# Nanobody swaps against Synechocystis Sll0864

Target, the Sll0864 protein of Synechocystis (possibly a single domain): MVQLSLSQVHQDQIYRHGERCYPEECCGLLLGKILIGENGHRHWQVVEVQPTENCWGDVEEFQQNNHQGNKLHYFAIDPKVLLSAQKDCRQKGLSIIGIFHSHPHGQPIPSEFDRAIAWPEYIYLIASGENGRFNTSRSWYLNEAGNFMEVDSTLLL

Starting nanobody (VHH): EVQLVESGGGVVQPGGSLRLSCAASGFSISLSVMYWYRQAAGIERELIAYIHLFGDTYYVDSVKGRFTISRDNSENTMYLQMNSLRAEDTGLYYCARGYFGFGASASNLGFISHWGQGTLVTVSS

Folding the sequences together gives this model.
């Protein structure tokens, strides 16, 4: 059993960032805690949302992969931002527990690219919407077979 | 210019140990996912291990418990400590640099940005 919890403020931050980046994919970090109960049940608890710049196409290594996509369909997070966020998390007693990104023109379902870059221990929250407004999200994790499974989300009051 | 140079390969008896090094230049290994692959004669390169920029590690089952990946960010060098070597560990060992600050799956050779030239490990009685 895998669960994710976040607040309305966190959800609004994600949607607002998606709207600011529209029509490009947005991305950012979910910072928080992973609680593991009996029988290996996991609960990802979001404490902080950290929007990031989408750096797809800005770093040399992405260009060598010969992917012909752009920020309309792809995202990347700067490694320096990831390292800085991990250091900040250590000082706050938190962890990077997930990644969010948006599908501005698609469903909130992982693409082949999303699967290829995913880490097994992270939640992947995908936001989507209509006409440049974001109002739906679904969250995913990789199972042991390397397939995305949907996570039950709970909005904290 | 990015370069990866492996060293430390050689001939060793079954049960022996070797320590491979991968000296990196042109980028910081602390900002990349770094990999070890090996290639035995007649087969394609296979993932052995990787180290995430956060320090988390992964090992394929066949080497888990016997191999240890590590890095020294101040020397910009990655290592593979190989213990309890077996004949099936014979092959050309490559270090590699990944494309993203968070991981690619073990099967995604298309997401490797740079390869080293390889260092040969031979395990023979």
């Amino acid at each position: 059993m895998v669960q994710l919890s976040l607040s309305q403020v966190h959800q609004d931050q994600i949607y607002r960032h998606g709207e600011r980046c529209y029509p490009e994919e947005c991305c950012g970090l979910l910072l928080g805690k992973i609680l593991i109960g009996e029988n290996g049940h996991r609960h990802w608890q979001v404490v902080e949302v950290q929007p990031t710049e989408n750096c797809w196409g800005d770093v040399e290594e992405f260009q060598q992969n010969n992917h012909q996509g752009n920020k309309l369909h792809y995202f990347a997070i700067d490694p320096k931002v990831l390292l800085s966020a991990q250091k900040d998390c250590r000082q706050k007693g938190l962890s990077i527990i997930g990644i969010f990104h948006s599908h501005p023109h698609g469903q909130p379902i992982p693409s082949e690219f999303d699967r290829a870059i995913a880490w097994p221990e992270y939640i992947y929250l995908i936001a989507s919407g209509e006409n440049g407004r974001f109002n739906t999200s679904r969250s995913w994790y990789l199972n042991e077979a390397g397939n995305f499974m949907e996570v039950d989300s709970t909005l904290l009051l | 210019e990015v370069q990866l140079v492996e060293s430390g390969g050689g001939v060793v008896q079954p049960g022996g140990s070797l320590r491979l090094s991968c000296a990196a230049s042109g980028f910081s290994i602390s900002l990349s996912v770094m990999y070890w692959y090996r290639q035995a004669a007649g087969i394609e390169r296979e993932l052995i291990a990787y180290i995430h920029l956060f320090g988390d590690t992964y090992y394929v089952d066949s080497v888990k418990g016997r191999f240890t990946i590590s890095r020294d960010n101040s020397e910009n060098t990655m290592y593979l400590q190989m213990n309890s070597l077996r004949a099936e560990d014979t092959g050309l060992y490559y270090c590699a640099r990944g494309y993203f600050g968070f991981g690619a799956s073990a099967s995604n050779l298309g997401f490797i940005s740079h390869w080293g030239q390889g260092t040969l490990v031979t395990v023979s009685s």

The site was largely helical and took in three target regions: a patch around P79, L82 and L83, a stretch from F113 into the loop carrying W119 and Y122, and a patch around E61, F62 and N65. At the start, binder L31, L53 and F54 covered the first, H52 and part of CDR3 met the second, and R97, Y99 and F100 faced the third. Numbering is sequential along each chain and follows no antibody scheme.

All structures and outcomes here are a model's predictions, plausible but untested by experiment. Each round applied its swaps to the incumbent, the best design up to that point.

## Round 1: F54Y+A104S

The predicted effect of F54Y+A104S was unfavorable for binding. In CDR2, F54 had nestled among target L82, L83, Q86 and I96, while A104 in CDR3 had only grazed target A116. The variant could not be placed reliably, so no new contacts explain the result. A tyrosine hydroxyl may be costly to bury in that mostly nonpolar patch. The starting design remained the incumbent.

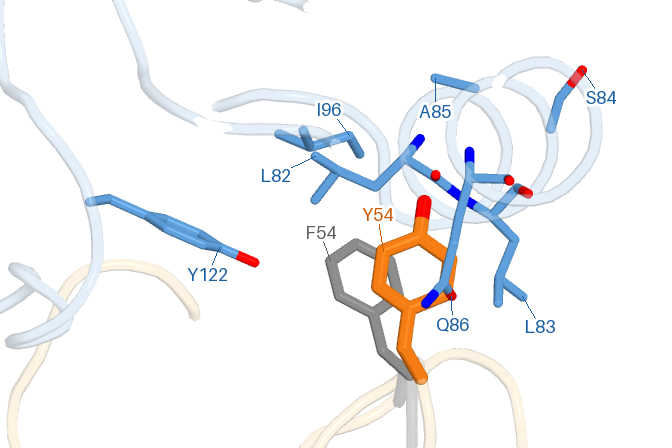
F54Y laid onto the earlier pose near target L82, L83, Q86 and I96, with the old side chain gray, the new one orange and target residues blue. Each close-up shows one of several predicted models, with close polar atoms joined by dashes; a bond that most other predictions lack is treated as absent in the text.

## Round 2: H52N+Y58R

In the H52N+Y58R variant, modelled recognition of the target improved over the incumbent. Both positions lie in CDR2. N52 kept the histidine's contact with target W119. Y58 had lacked a steady partner, whereas R58 lay against W119 and formed a salt bridge with target E121. Arginine plausibly suits this loop because its long, cationic side chain can engage both an aromatic ring and an acid. Binder F102 also traded target I117 for L82, I99 and Y122. Both swaps were carried forward.

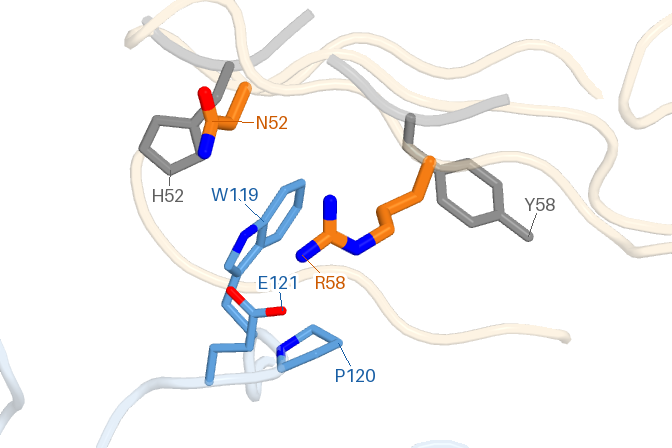
Y58R and H52N beside target W119, P120 and E121.

## Round 3: D56E+A104G

For D56E+A104G, predicted binding was higher. In CDR2, D56 had only brushed target W119 and Y122. E56 rested against both and hydrogen-bonded to Y122, suggesting that its extra methylene supplied the necessary reach. G104 gave up the alanine's backbone hydrogen bond with target I117 and only skimmed A116 to A118, and the backbone of binder I112 and S113 lost its bonds to target N65. Both swaps entered the incumbent.

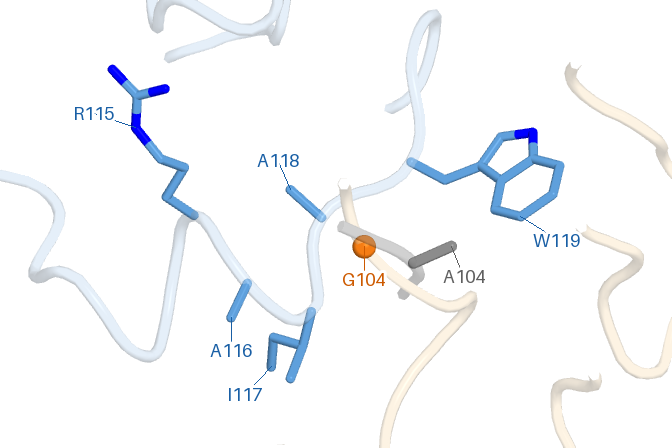
A104G alongside target R115 to W119.

## Round 4: S32Y+S105P+S113A

S32Y+S105P+S113A was worth a look, because it improved computed binding. Position 32 in CDR1 had no steady contact before or after. In CDR3, the light touch of position 105 moved from target R115 and A116 to L142 and G146, and A113 came just within reach of target E61.

Nearby, binder Y99 gained contact with target E61 and a hydrogen bond to N65, and binder G104 formed a backbone hydrogen bond with target A118. Proline may have steadied the loop, although its contribution was not isolated. All three swaps were kept.

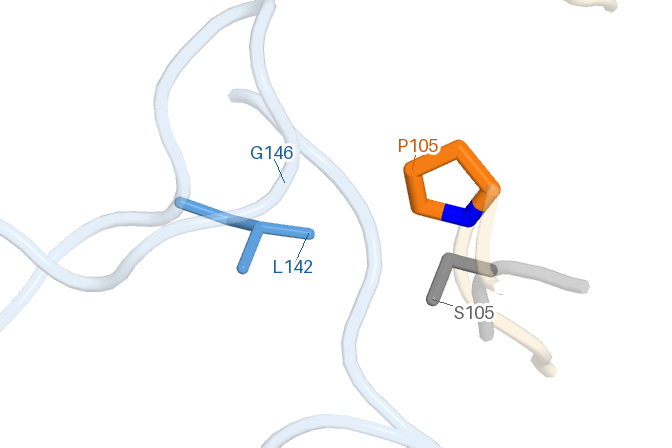
S105P near target L142 and G146.

## Round 5: N52T+G104N

The modelled effect of N52T+G104N was strongly unfavorable for binding. T52 lost the asparagine's contact with target W119. Binder Y50, E56 and R58 also left that ring, and V33 and F54 met it instead. N104 kept the backbone bond with target A116 and bonded to the backbone of R115, but lost the bond with A118. The disturbance around W119 probably outweighed the new contacts. Neither swap was kept.

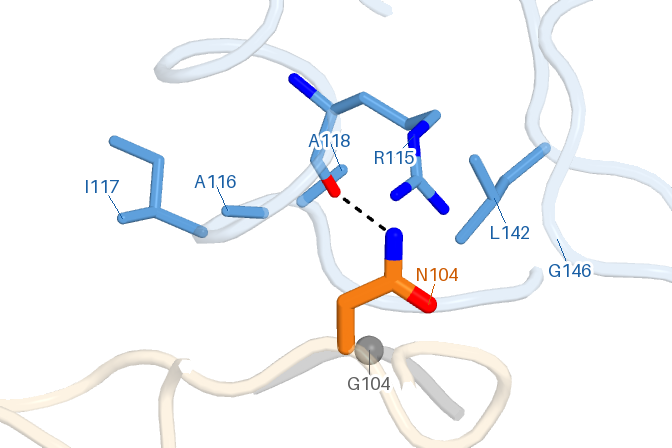
G104N with target R115 to A118, L142 and G146.

## Round 6: V33L+F54Y+G103R

In the V33L+F54Y+G103R variant, predicted recognition was far poorer than in the incumbent. L33 in CDR1 made fuller contact with target W119. R103 in CDR3 reached target L82 and Y122, where glycine had only skirted A116 to W119. However, Y54 lost target I96 and Y122, binder E56 lost its hydrogen bond to Y122, and binder F100 left target F62. The three larger side chains may have crowded their neighbors out of position. The incumbent stood.

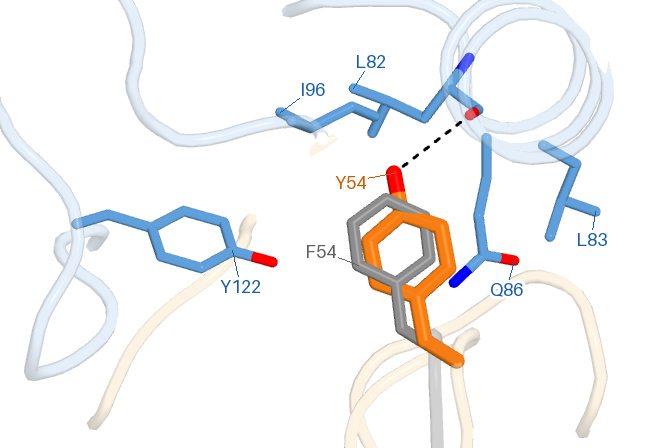
F54Y among target L82, L83, Q86, I96 and Y122.

## Round 7: E56N+A113S

For E56N+A113S, computed binding was much lower. N56 retained none of the glutamate's contacts with target W119 and Y122, and the restored S113 lost a faint touch on target E61. The pose shifted, taking binder Y50 and R58 off W119. Asparagine is about as short as the original aspartate, which fits the idea that position 56 needed reach. Both swaps were dropped.

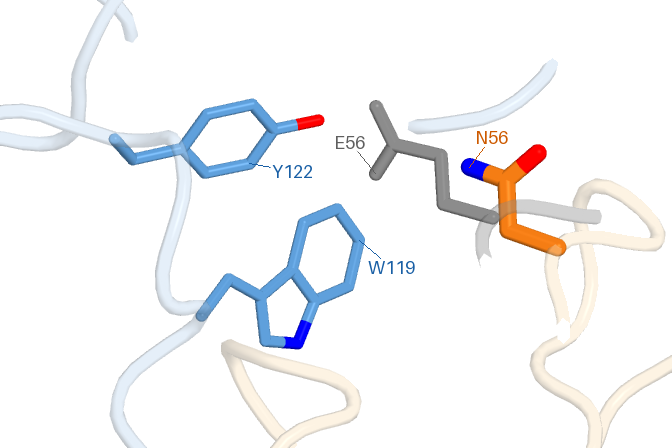
E56N beside target W119 and Y122.

## Round 8: L53Y+Y99L+P105I

L53Y+Y99L+P105I merited attention, because it impaired predicted binding. In CDR2, Y53 held target P79 and L82 but lost L83. L99 met target E61 and H67, giving up the tyrosine's contact with F62 and its hydrogen bond to N65, which a leucine side chain cannot make. I105 pressed more closely on target L142, yet binder G104 lost its backbone bonds with target A116 and A118, perhaps because proline no longer shaped the loop. The incumbent was unchanged.

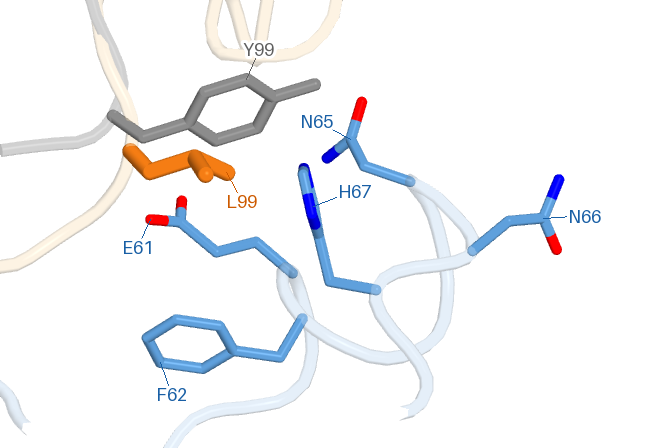
Y99L near target E61, F62, N65 and H67.

## Round 9: R58N+Y99L+F100R

With R58N+Y99L+F100R, recognition was expected to deteriorate sharply. N58 still touched target W119 but lost P120 and the salt bridge with E121. L99 lay against target F62 and I117, without the bond to N65. Binder F100 had sat among target V59, F62, F113 and I117, whereas R100 reached only V59 and P79. A charged side chain probably suited that hydrophobic cluster poorly. None of the swaps was retained.

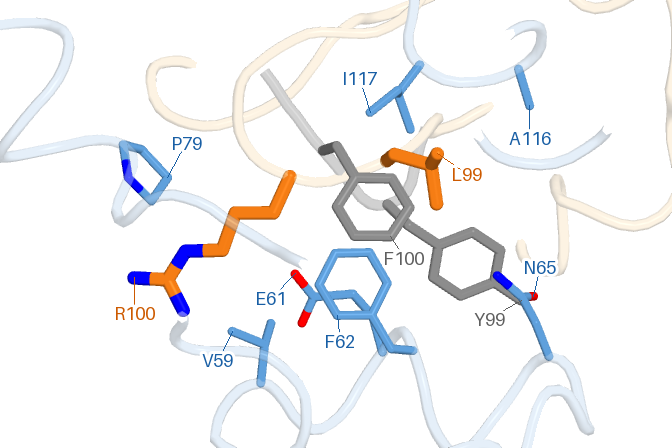
F100R and Y99L with target V59, F62, N65, P79 and I117.

## Round 10: L31V+E56F

The computed effect of L31V+E56F was highly unfavorable for binding. In CDR1, L31 had leaned on target P79 and K80, while the shorter V31 only grazed P79 and L83. F56 abandoned target W119 and Y122 for E121, and binder Y50 and R58 also came away from W119. Size alone therefore seemed insufficient at position 56, where phenylalanine could not replace the hydrogen bond. The incumbent stayed.

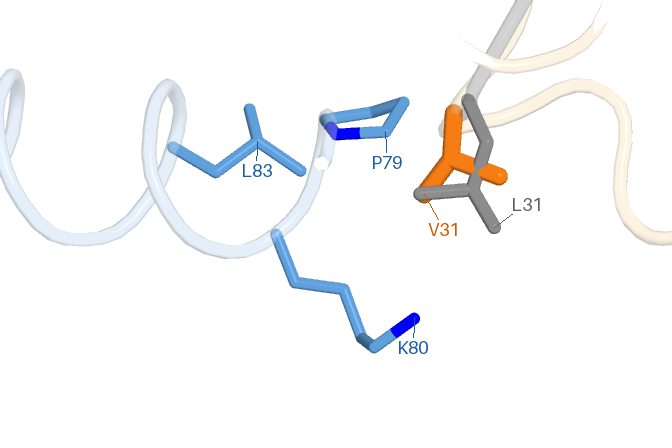
L31V next to target P79, K80 and L83.

## Round 11: F102W+F111V

In the F102W+F111V variant, modelled recognition was poorer than in the incumbent. Both positions lie in CDR3. W102 kept target Y122 but exchanged L82 and W119 for I99 and Y124. F111 had covered target F62, F113 and A116, whereas V111 scarcely reached A116 and I117. Either leaving W119 or losing the aromatic contacts of F111 could account for the decline. Both swaps were discarded.

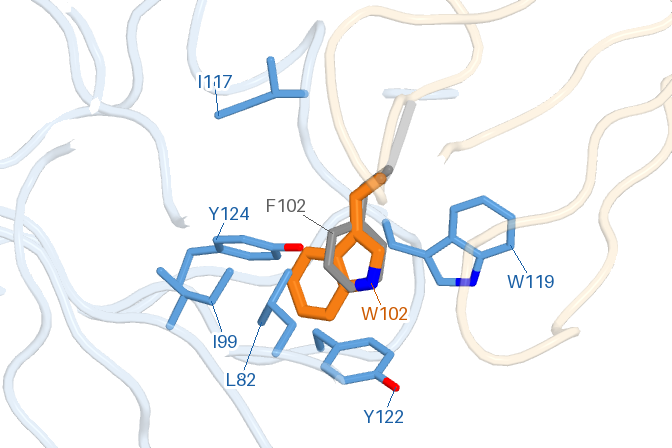
F102W among target L82, I99, W119, Y122 and Y124.

## Round 12: F54L+R58Y+F102V

For F54L+R58Y+F102V, predicted binding was lower. The pose shifted, and L54 lost target L83, I96 and Y122 while picking up W119. The restored Y58 touched only target P120, losing W119 and the E121 salt bridge. V102 held target L82 and W119 but not Y122. Leucine may have been too small to span the patch that F54 filled, though the other swaps could share the cost. The incumbent remained.

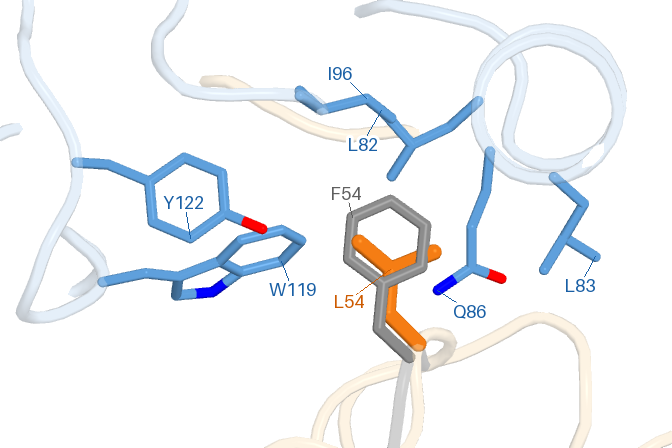
F54L with target L82, L83, Q86, I96, W119 and Y122.

## Round 13: F54L+Y99R

F54L+Y99R was of interest, because it weakened modelled binding. L54 again lost target L83, I96 and Y122. R99 kept target F62, touched W56 and formed a salt bridge with E60, but left E61 and N65. The shifted pose put binder E56 near the like charge of target E121 and broke the backbone bonds of binder G104. The new salt bridge apparently did not repay these losses. Neither swap went forward.

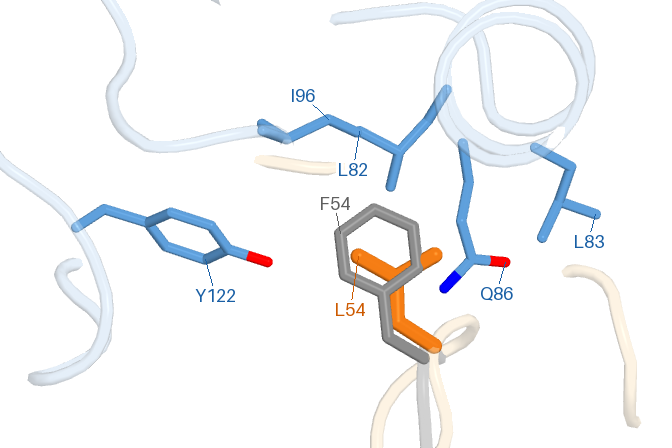
F54L facing target L82, L83, Q86, I96 and Y122.

## Round 14: Y99K+F100G

With Y99K+F100G, recognition was predicted to deteriorate greatly. K99 stayed against target E61 and F62 but lost the hydrogen bond to N65. G100 only brushed E61 and F62, having no side chain to replace the ring among target V59, F62, F113 and I117. As in round 9, removing both aromatic side chains probably stripped away important hydrophobic contact. The incumbent held.

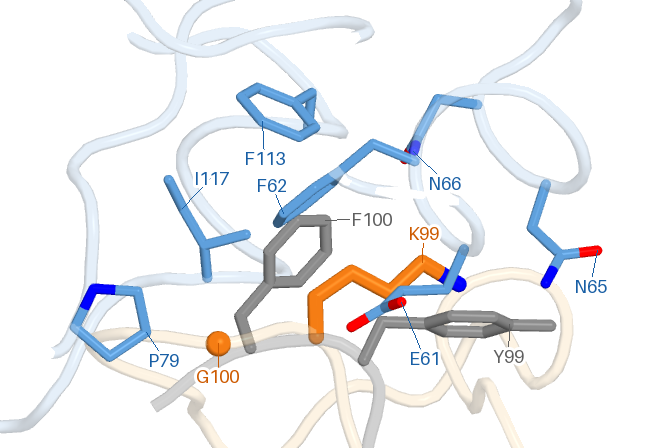
Y99K and F100G near target E61, F62, N65, F113 and I117.

## Round 15: S30L+E56W+G103I

The predicted effect of S30L+E56W+G103I was unfavorable for binding. Position 30 in CDR1 remained at the fringe of target L83. W56 kept contact with target W119 and Y122, but without the hydrogen bond. I103 settled against target L82, I99 and Y122, while binder F102 lost L82 and W119 and binder F54 lost target I96. Bulk at position 103 again seemed to compete with neighbors for room. No swap was kept.

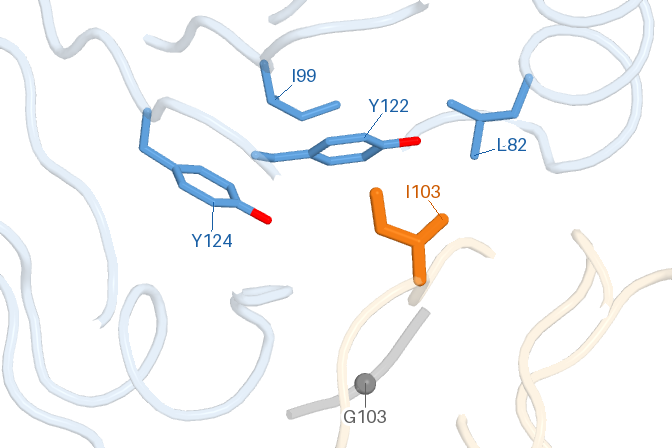
G103I near target L82, I99, Y122 and Y124, with the old binder laid onto the new pose.

## Round 16: Y99N+P105R

In the Y99N+P105R variant, computed recognition fell below that of the incumbent. N99 kept only target F62, probably being too short to bond with N65. R105 glanced off several target residues, including R115, L142 and E144, without settling on any. Binder G104 traded its backbone bonds with target A116 and A118 for one with I117, again suggesting that proline had positioned the loop. Both swaps were set aside.

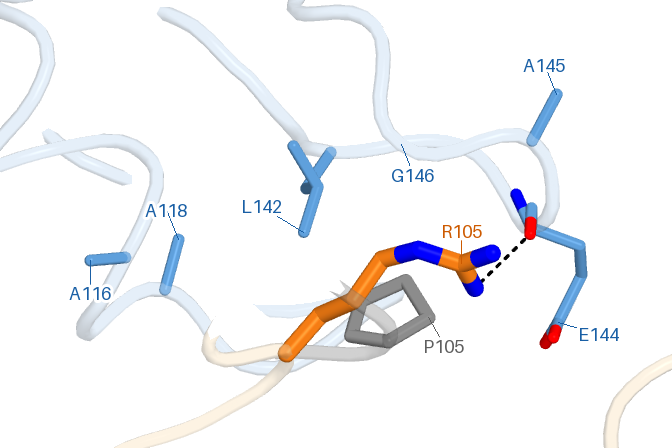
P105R beside target A116, A118, L142, E144 and G146.

## Round 17: Y50F+F102L

For Y50F+F102L, predicted binding was higher. In CDR2, F50 kept target W119 and added P120. L102 retained W119 but gave up target L82 and Y122. Binder R58 exchanged its salt bridge with target E121 for a hydrogen bond to the backbone of P120. Removing the hydroxyl at position 50 may have let CDR2 fit this loop more snugly, while the contacts show no obvious benefit from L102. Both swaps were carried forward.

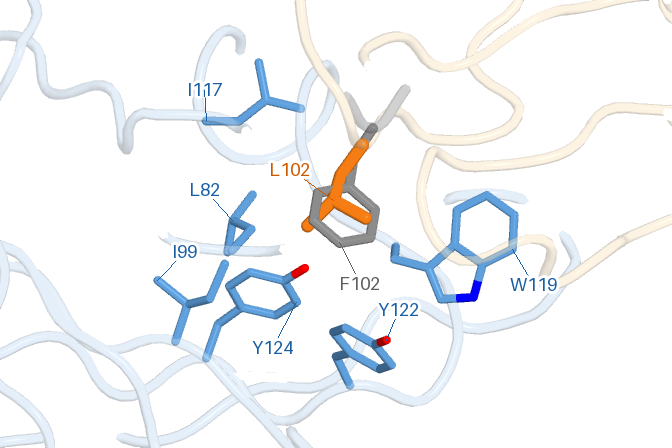
F102L among target L82, I99, I117, W119 and Y122.

## Final design: S32Y+Y50F+H52N+D56E+Y58R+F102L+A104G+S105P+S113A

The round 17 variant was the best overall. It was predicted to bind far better than the start, and its interface was modelled with confidence.

Final sequence: EVQLVESGGGVVQPGGSLRLSCAASGFSISLYVMYWYRQAAGIERELIAFINLFGETRYVDSVKGRFTISRDNSENTMYLQMNSLRAEDTGLYYCARGYFGLGGPASNLGFIAHWGQGTLVTVSS

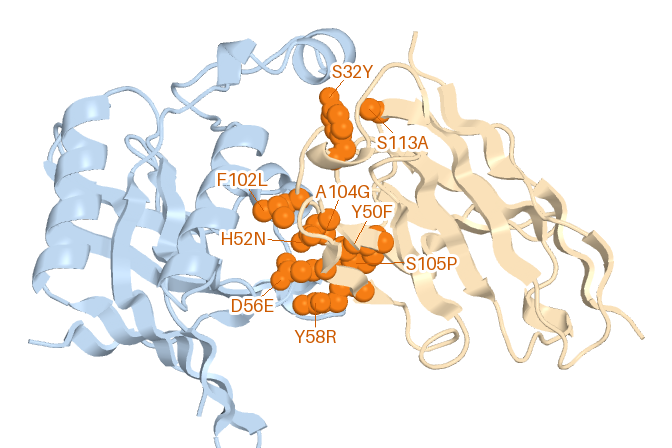
The final complex, with the target pale blue, the binder pale orange and side chains that differ from the start as orange spheres.

## What the predictions favored

Swaps always came in groups, so preferences at single positions are inferences. Above all, the predictions favored surrounding target W119, which binder F50, N52, E56, R58 and L102 all touched. Position 56 suited glutamate, with the reach and polarity to bond to target Y122. Position 58 suited arginine lying along target W119 and P120, although its salt bridge was dispensable.

On the target's L82 and L83 patch, the favored binder residues were nonpolar L53 and F54, with L31 beside target P79. Around target F62 they were aromatic: Y99, which also bonded to target N65, and F100 and F111. Glycines at binder 103 and 104, followed by P105, went with backbone bonds to target A116 and A118.

The predictions disfavored variants with tyrosine or leucine at binder position 54, bulk at 103, or replacements for E56, Y99, F100 or P105. New contacts did not rescue designs that pulled Y50 and R58 off target W119, or F100 off target F62.